# A helical minibinder against a Ras-associating domain

The target is a Ras-associating domain-containing protein from Neoptera, and the sequence used may be just one domain of it.

Target sequence: MVPIIVRVICEDVITDVPITPETTCYDVVECCRDPGDDLCNLVQIWRNYERILRSEDKPLEILQEWGPQQDEVKFVLRYTVLSKPDNLVKSEILINAK

Starting design, a 93-residue minibinder: MKKLSEKSINAMIKLAQAVKAGDPDAEKALEEALEALKEESDNLERIENQFIYDIRDAYEVYKENKKRGGGDEALRKLRTKVRLTVEFFAAAQ

Modelled complex:
């Protein structure tokens, strides 16, 4: 498997993380969060659809599932404070239409 | 795909071991790893070189936090960055 680089966005900061097929979202979060920060999640964003990724998910497998559209997928680091996933609700409606 | 030399891979592994073992060995191991990889920097892509500098930055954060009697989270981040970087380059074999 060819190793790749995933770009993770946190507000104005971009972190490039080297990944392999065995790299987990937990590993990616560890590379990106600052020591002492609250817990955070890696969020997959495609256009206006969002999905909160689990720690055991593997970003290379996720990108492979997207195939040719993988360049459109964004990974965002978000802290685990309760925030309303407005895009998630909108995305569920749009997915059913498509 | 670029492969790291055996010297550079061994230096990176030594760095990971030294970070776990203690501060004085870790700084020397970091300098050795950076020097070995600098000799390859013309053969590495810009983003690959950035992973190496990110390790240096993570070490500086760990060193600063350790002065305050802590540093466990910073050490964990440093170890993860080193591991992912080594695995990334090893997979290019």
């Amino acid at each position: 498997m060819v190793p790749i680089i995933v770009r993770v966005i946190c507000e104005d900061v971009i972190t490039d993380v080297p990944i392999t097929p065995e790299t987990t979202c937990y590993d990616v979060v560890e590379c990106c969060r600052d020591p002492g920060d609250d817990l955070c999640n890696l969020v997959q964003i495609w256009r206006n659809y969002e999905r909160i990724l689990r720690s055991e998910d593997k970003p290379l497998e996720i990108l492979q599932e997207w195939g040719p559209q993988q360049d459109e997928v964004k990974f965002v680091l978000r802290y685990t404070v309760l925030s309303k996933p407005d895009n998630l609700v909108k995305s569920e409606i749009l997915i059913n239409a498509k | 795909m670029k492969k790291l030399s055996e010297k550079s891979i061994n230096a990176m592994i030594k760095l990971a071991q030294a970070v776990k073992a203690g501060d004085p060995d870790a700084e020397k191991a970091l300098e050795e790893a950076l020097e070995a990889l600098k000799e390859e920097s013309d053969n590495l892509e810009r983003i690959e070189n950035q992973f190496i500098y990110d390790i240096r930055d993570a070490y500086e954060v760990y060193k600063e936090n350790k002065k305050r009697g802590g540093g466990d989270e910073a050490l964990r981040k440093l170890r993860t960055k080193v591991r992912l970087t080594v695995e990334f380059f090893a997979a290019a074999q």

Nothing here was measured experimentally; the structures and binding effects are all computational predictions.

The binder sits mainly on its helix 4. At one end, Glu73, Arg76 and Lys77 meet the target's charged stretch from Glu30 to Gly36. In the middle, Thr80, Lys81, Arg83 and Leu84 lie against the target helix bearing Asp27 and Cys31. Further along, Phe88 covers a hydrophobic patch of target Pro3, Ile4, Ile5 and Pro18. Helix 3 adds Ile47 and Phe51 over the target's strands.

Each variant is compared with its parent, the best design so far. Substitutions are always in the binder, and target residues are labeled as such.

## 1. E73Y/K77E

Glu73 rests on target Pro35 and hydrogen-bonds to the backbone of target Gly36. Lys77 touches target Cys31, hydrogen-bonds to the target Arg33 backbone and pairs with target Asp34.

The variant's predicted affinity seems far lower than the parent's, and no reliable pose emerges. Reversing the charge beside target Asp34 could cause repulsion, though the tyrosine may contribute.

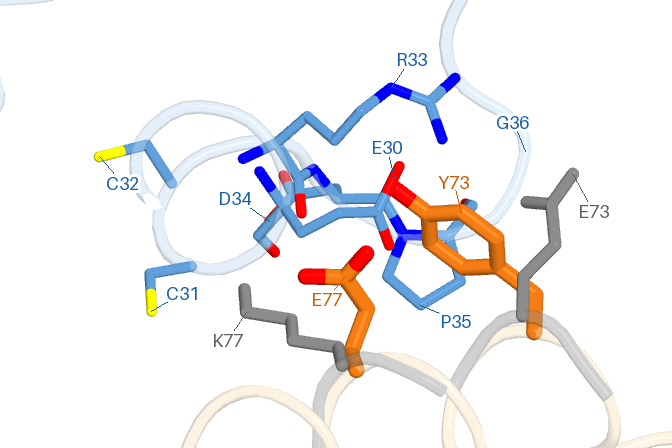
E73Y/K77E laid onto the parent's pose near target Glu30 to Gly36, with old side chains gray, new ones orange and target residues blue. In every panel, a dashed line is a polar contact in that particular model; only those that persist from model to model count as bonds in the text.

## 2. A74Y/L84D

Ala74 touches target Pro35, while Leu84 nestles among target Thr23, Asp27 and Cys31.

When this pair is modeled, the complex is severely destabilized and has no dependable geometry. An aspartate would plausibly lose the leucine's packing and bury a negative charge beside target Asp27. Tyr74 might also crowd the target loop.

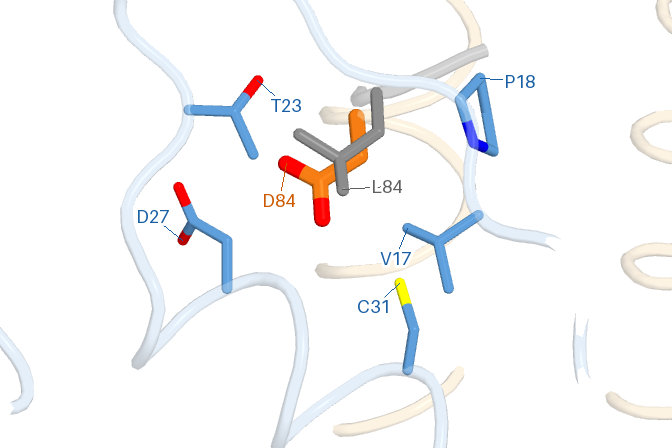
L84D laid onto the parent's pose near target Thr23, Asp27 and Cys31.

## 3. K77M/K81L

Both lysines lie against target Cys31, and Lys77 also makes its polar links to target Arg33 and Asp34.

Per the model, K77M/K81L probably lowers affinity a great deal, and the binder cannot be placed with confidence. Both replacements keep aliphatic bulk but lack the amino group, which suggests that at least one lysine supplies more than packing.

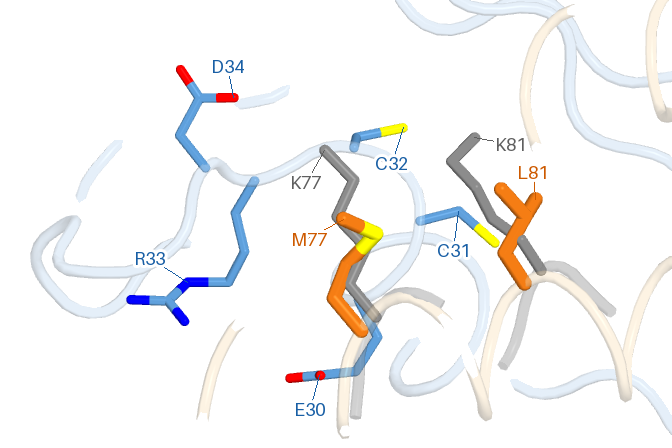
K77M/K81L superposed on the parent's pose beside target Cys31, Arg33 and Asp34.

## 4. I47N/L84Y

Ile47 covers target Ile5 and Asp16, and Leu84 sits against the target helix.

Predicted affinity appears to fall far below the parent's, with no trustworthy pose. Tyrosine may be too large for the leucine's seat, and asparagine offers target Ile5 less nonpolar surface. The two effects cannot be separated.

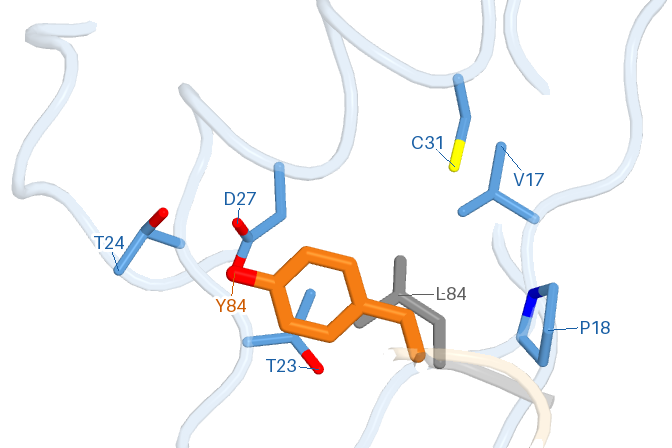
L84Y laid onto the parent's pose among target Pro18, Thr23, Asp27 and Cys31.

## 5. F51W/F88R

Phe51 contacts target Ile5, Asp16 and Pro18, while Phe88 spans target Pro3, Ile4, Ile5 and Pro18.

When both are replaced, the modeled complex is greatly destabilized and its arrangement becomes uncertain. A charged arginine is probably a poor cover for the hydrophobic patch, and tryptophan may overfill the neighboring space.

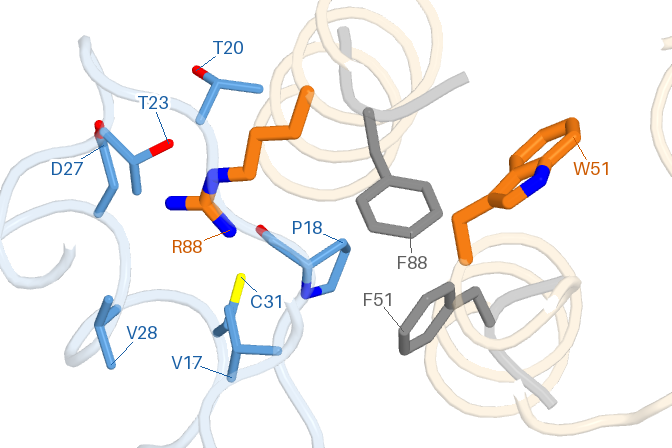
F51W/F88R superposed on the parent's pose, with target Val17, Pro18, Thr23 and Asp27.

## 6. L84F/A92Q

Leu84 fits against target Thr23, Asp27 and Cys31, whereas Ala92 only grazes target Pro3.

The model indicates that L84F/A92Q probably cuts affinity sharply, and it finds no convincing pose. Phenylalanine is still hydrophobic, so if this central position is responsible, the difficulty is likely the size and flatness of the ring.

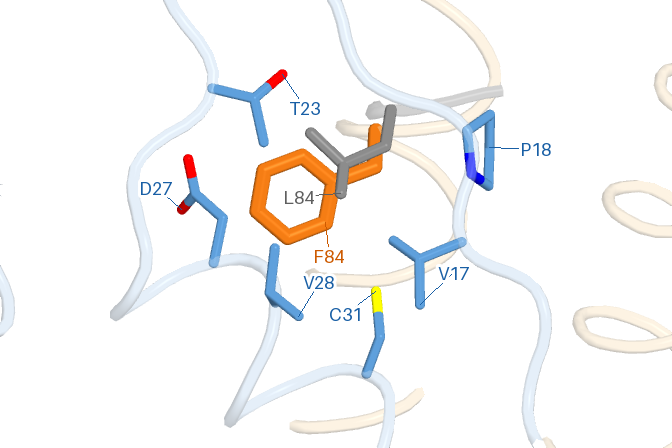
L84F laid onto the parent's pose near target Thr23, Asp27, Val28 and Cys31.

## 7. F51I/E73W

Phe51 lies over target Ile5, Asp16 and Pro18. At the other end of the interface, Glu73 meets target Pro35 and Gly36.

This variant's predicted affinity seems higher than the parent's, and both substitutions are carried forward. Ile51 keeps the same partners, and Trp73 rests on target Pro35 without the old hydrogen bond. Ala74 also leaves that proline, and Lys77 loses its salt bridge to target Asp34. Better nonpolar fit may outweigh these losses, whether from a compact isoleucine on the strands, an indole against proline, or both.

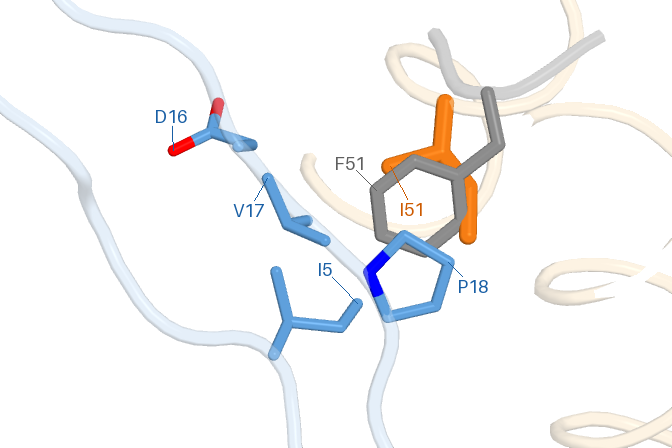
F51I with target Ile5, Asp16, Val17 and Pro18.

## 8. I51M/V61R

Ile51 now contacts target Ile5, Asp16 and Pro18. Val61, further along helix 3, has no persistent target contact.

When I51M/V61R is modeled, the complex is destabilized. Met51 retains only target Pro18, Ile47 loses target Asp16, and Arg61 finds no partner. New contacts from Trp73 to target Gly36 and from Arg76 to target Asp37 apparently do not compensate. A flexible, unbranched methionine may cover the strands less well than isoleucine.

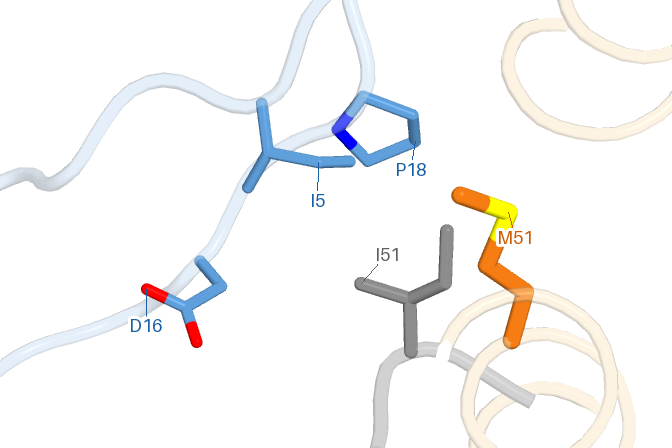
I51M beside target Ile5, Asp16 and Pro18.

## 9. E48G/L84A

Glu48 in helix 3 brushes target Ile5, and Leu84 fills the space by target Thr23, Asp27 and Cys31.

Per the model, this pair probably weakens binding drastically, leaving the pose unresolved. Alanine would likely leave a cavity in the middle of the interface, while glycine could loosen helix 3.

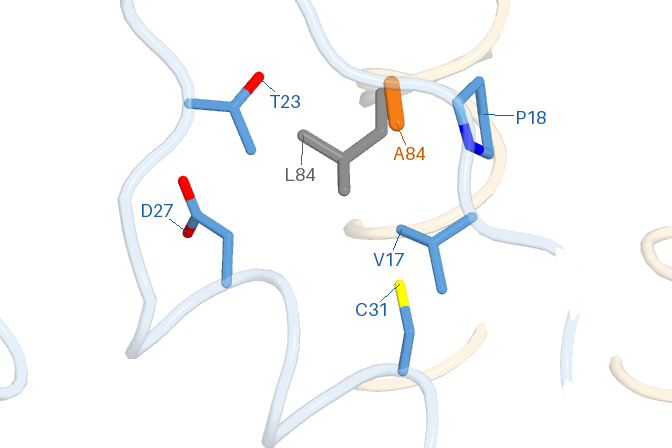
L84A superposed on the parent's pose by target Thr23, Asp27 and Cys31.

## 10. R83F/L84Y

Arg83 forms a salt bridge with target Asp27, which Leu84 also touches.

Computed affinity appears far lower than the parent's, and the binder has no reliable placement. Adjacent aromatic rings could crowd the target helix while depriving its aspartate of a charged partner.

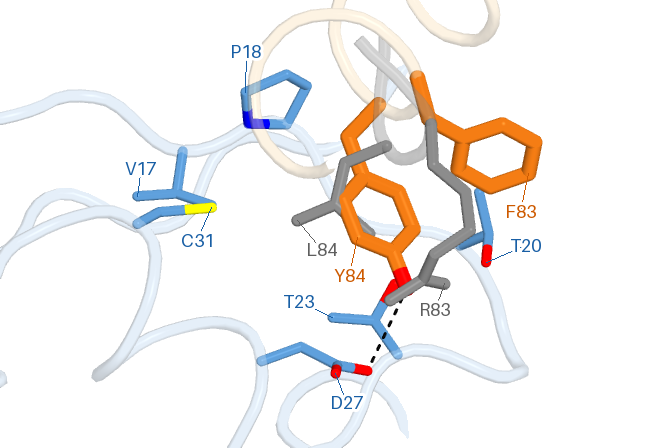
R83F/L84Y with target Thr20, Thr23, Asp27 and Cys31.

## 11. R83A/F88H

Arg83 pairs with target Asp27, and Phe88 caps the patch around target Ile5 and Pro18.

With these substitutions modeled, the complex is strongly destabilized and no clear pose remains. Alanine cannot make the salt bridge, and histidine is smaller and more polar than phenylalanine. Either change could account for the result.

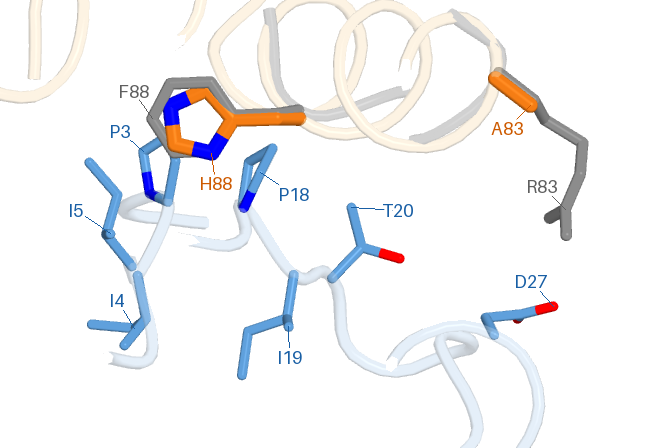
R83A/F88H with target Pro3, Ile5, Pro18 and Asp27.

## 12. I47E/V61R

Ile47 lies against target Ile5 and Asp16, while Val61 makes no lasting contact with the target.

Per the model, I47E/V61R probably boosts affinity, and this variant becomes the parent. Glu47 still touches target Ile5, presumably through its methylenes, but no longer rests on target Asp16. Arg61 has no steady partner on the target.

These contacts do not explain the gain. Since Arg61 is compatible with an improvement, however, methionine becomes the likelier cause of the loss in variant 8.

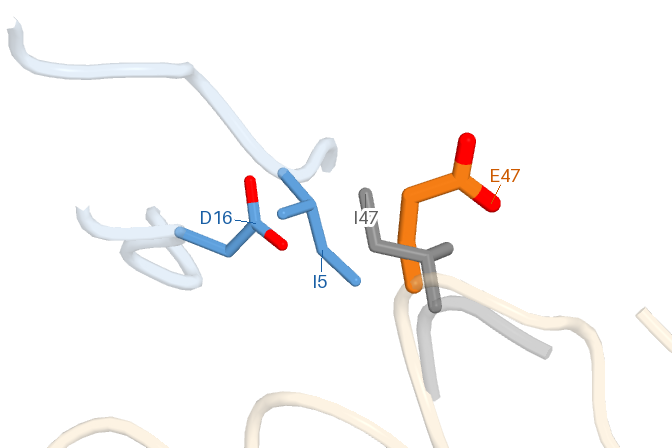
I47E beside target Ile5 and Asp16.

## 13. D54F/N65A

Both positions are on helix 3, where Asp54 just reaches target Asp16 and Asn65 has no regular target contact.

Predicted affinity seems much lower than the new parent's. Phe54 settles on target Asp16 and Trp73 gains target Asp34, but Ile51 loses its own contact with target Asp16. Ala65 remains unengaged. The added ring may disturb the existing packing on the strands.

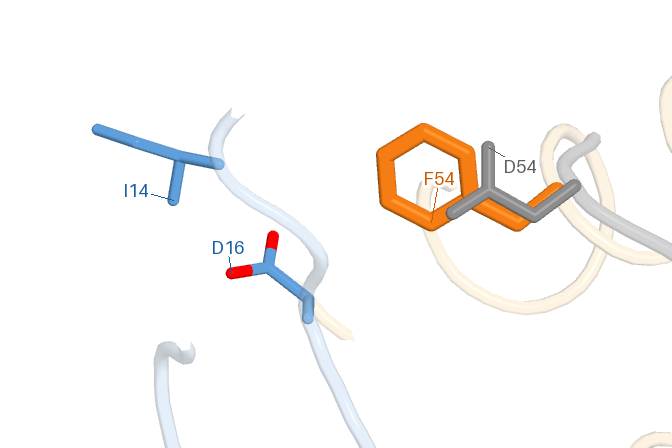
D54F near target Ile14 and Asp16.

## 14. D54F/E87Q

Asp54 skims target Asp16, and Glu87 on helix 4 skims target Thr20.

When this pair is modeled, the complex is greatly destabilized. Phe54 now lies on target Pro18, and Gln87 only brushes target Thr20 and Thr23. Ile51 again loses target Asp16, and Thr80 loses target Glu30, suggesting that both helices seat less well.

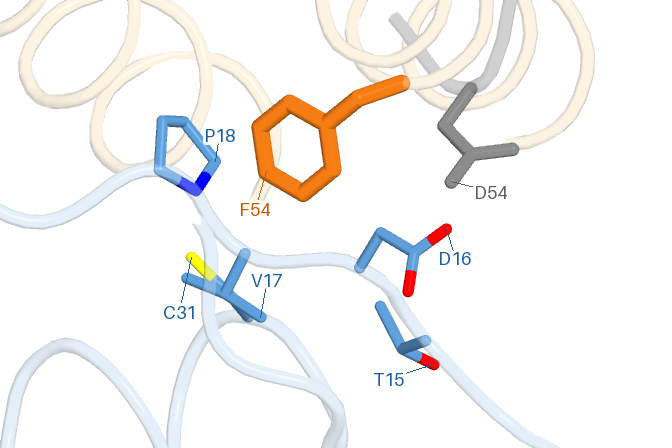
D54F with target Thr15, Asp16, Val17 and Pro18.

## 15. D54F/K81L

Asp54 sits at the rim by target Asp16. In this parent, Lys81 both lies against target Cys31 and hydrogen-bonds to its backbone.

According to the model, D54F/K81L probably lowers affinity steeply. Leu81 keeps the packing but not the hydrogen bond, and Phe54 rests on target Thr15. The ring has taken a different partner in each of three poor variants, which suggests it has no good seat, although it is never tested alone.

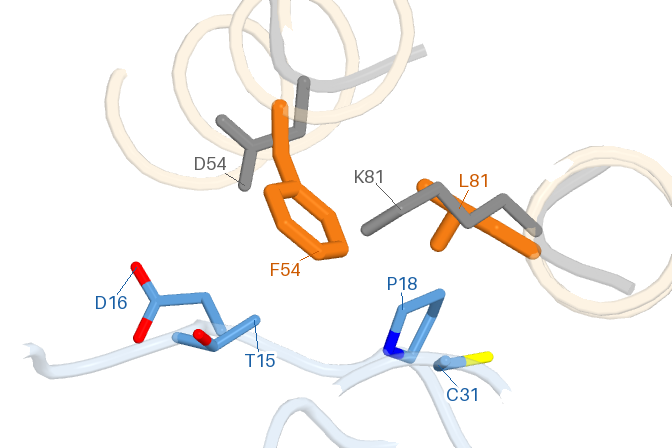
D54F/K81L with target Thr15, Asp16, Pro18 and Cys31.

## 16. T85M/A92D

On helix 4, Thr85 lightly touches target Pro18, and Ala92 does the same with target Pro3.

The variant's computed affinity appears far below the parent's. Both new side chains remain marginal contacts, but the binder shifts and Ile51 loses target Asp16. Extra bulk or a charge beside the hydrophobic patch might cause the shift; the contacts do not say which.

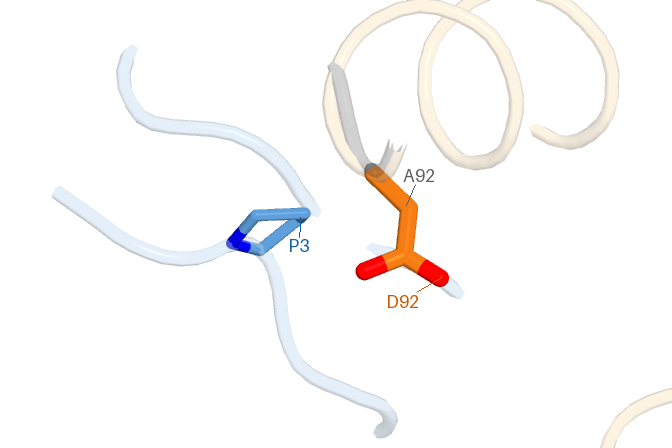
A92D beside target Pro3.

## 17. S41T/I51F

Ser41 on helix 2 has no stable target contact. Ile51, over target Ile5, Asp16 and Pro18, returns to its original phenylalanine.

When S41T/I51F is modeled, the complex is heavily destabilized. Phe51 has the same partners, Thr41 gains none, and Arg76 adds packing against target Glu30, so the contacts alone offer no explanation. Together with variant 7, this suggests that isoleucine's shape fits better, though an effect of Thr41 cannot be excluded.

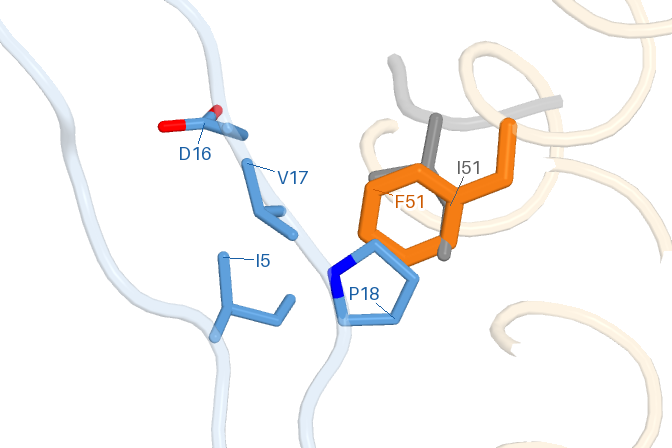
I51F over target Ile5, Asp16, Val17 and Pro18.

## 18. I51V/E87P

Ile51 covers the target strands, and Glu87 makes a glancing contact with target Thr20.

Per the model, this pair probably reduces affinity by a large margin. Both replacements keep the old contacts, leaving the cause unclear. Proline could distort helix 4 just before Phe88, and the shorter valine may pack less snugly.

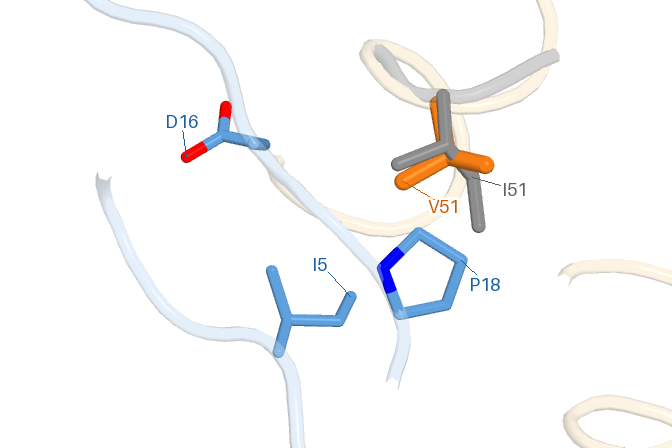
I51V against target Ile5, Asp16 and Pro18.

## The best design

The best design is variant 12, which carries I47E/F51I/V61R/E73W relative to the start.

Final sequence: MKKLSEKSINAMIKLAQAVKAGDPDAEKALEEALEALKEESDNLEREENQIIYDIRDAYERYKENKKRGGGDWALRKLRTKVRLTVEFFAAAQ

It is predicted to bind far better than the starting design, and its interface is modeled with confidence. The substitutions arrive in pairs, so none can take sole credit.

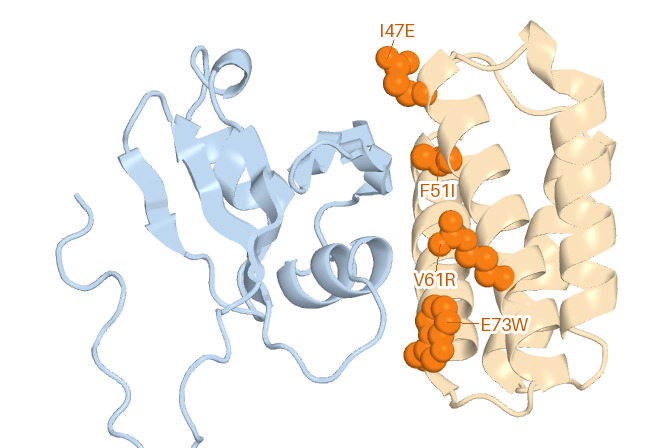
The whole final complex, with the target pale blue, the binder pale orange and side chains that differ from the start as orange spheres.

## What this target wants from a binder

The predictions favor a closely fitted nonpolar center. That means leucine at binder position 84 against target Thr23, Asp27 and Cys31, phenylalanine at 88 over target Pro3, Ile4, Ile5 and Pro18, and isoleucine at 51 across target Ile5, Asp16 and Pro18. Every variant replacing Leu84 or Phe88 loses a reliable pose, though each also carries a second substitution.

Around that center, they favor long basic side chains: Lys77 and Lys81 hydrogen-bonding to the backbone of target Arg33 and Cys31, and Arg83 pairing with target Asp27. Further packing comes from Thr80 on target Asp27 and Glu30, Gln50 on target Asp16, and Ala91 on target Pro3. The edges allow some change, accepting tryptophan at 73 on target Pro35 and glutamate at 47 by target Ile5.

With the same caution about paired substitutions, the predictions argue against aromatic, acidic or very small residues at 84, polar ones at 88, and removal of the basic side chains at 77, 81 and 83. They also disfavor methionine, valine or an aromatic ring at 51, phenylalanine at 54, and proline within helix 4. A new contact at the rim appears to be worth little if it disturbs the fit on the target's strands.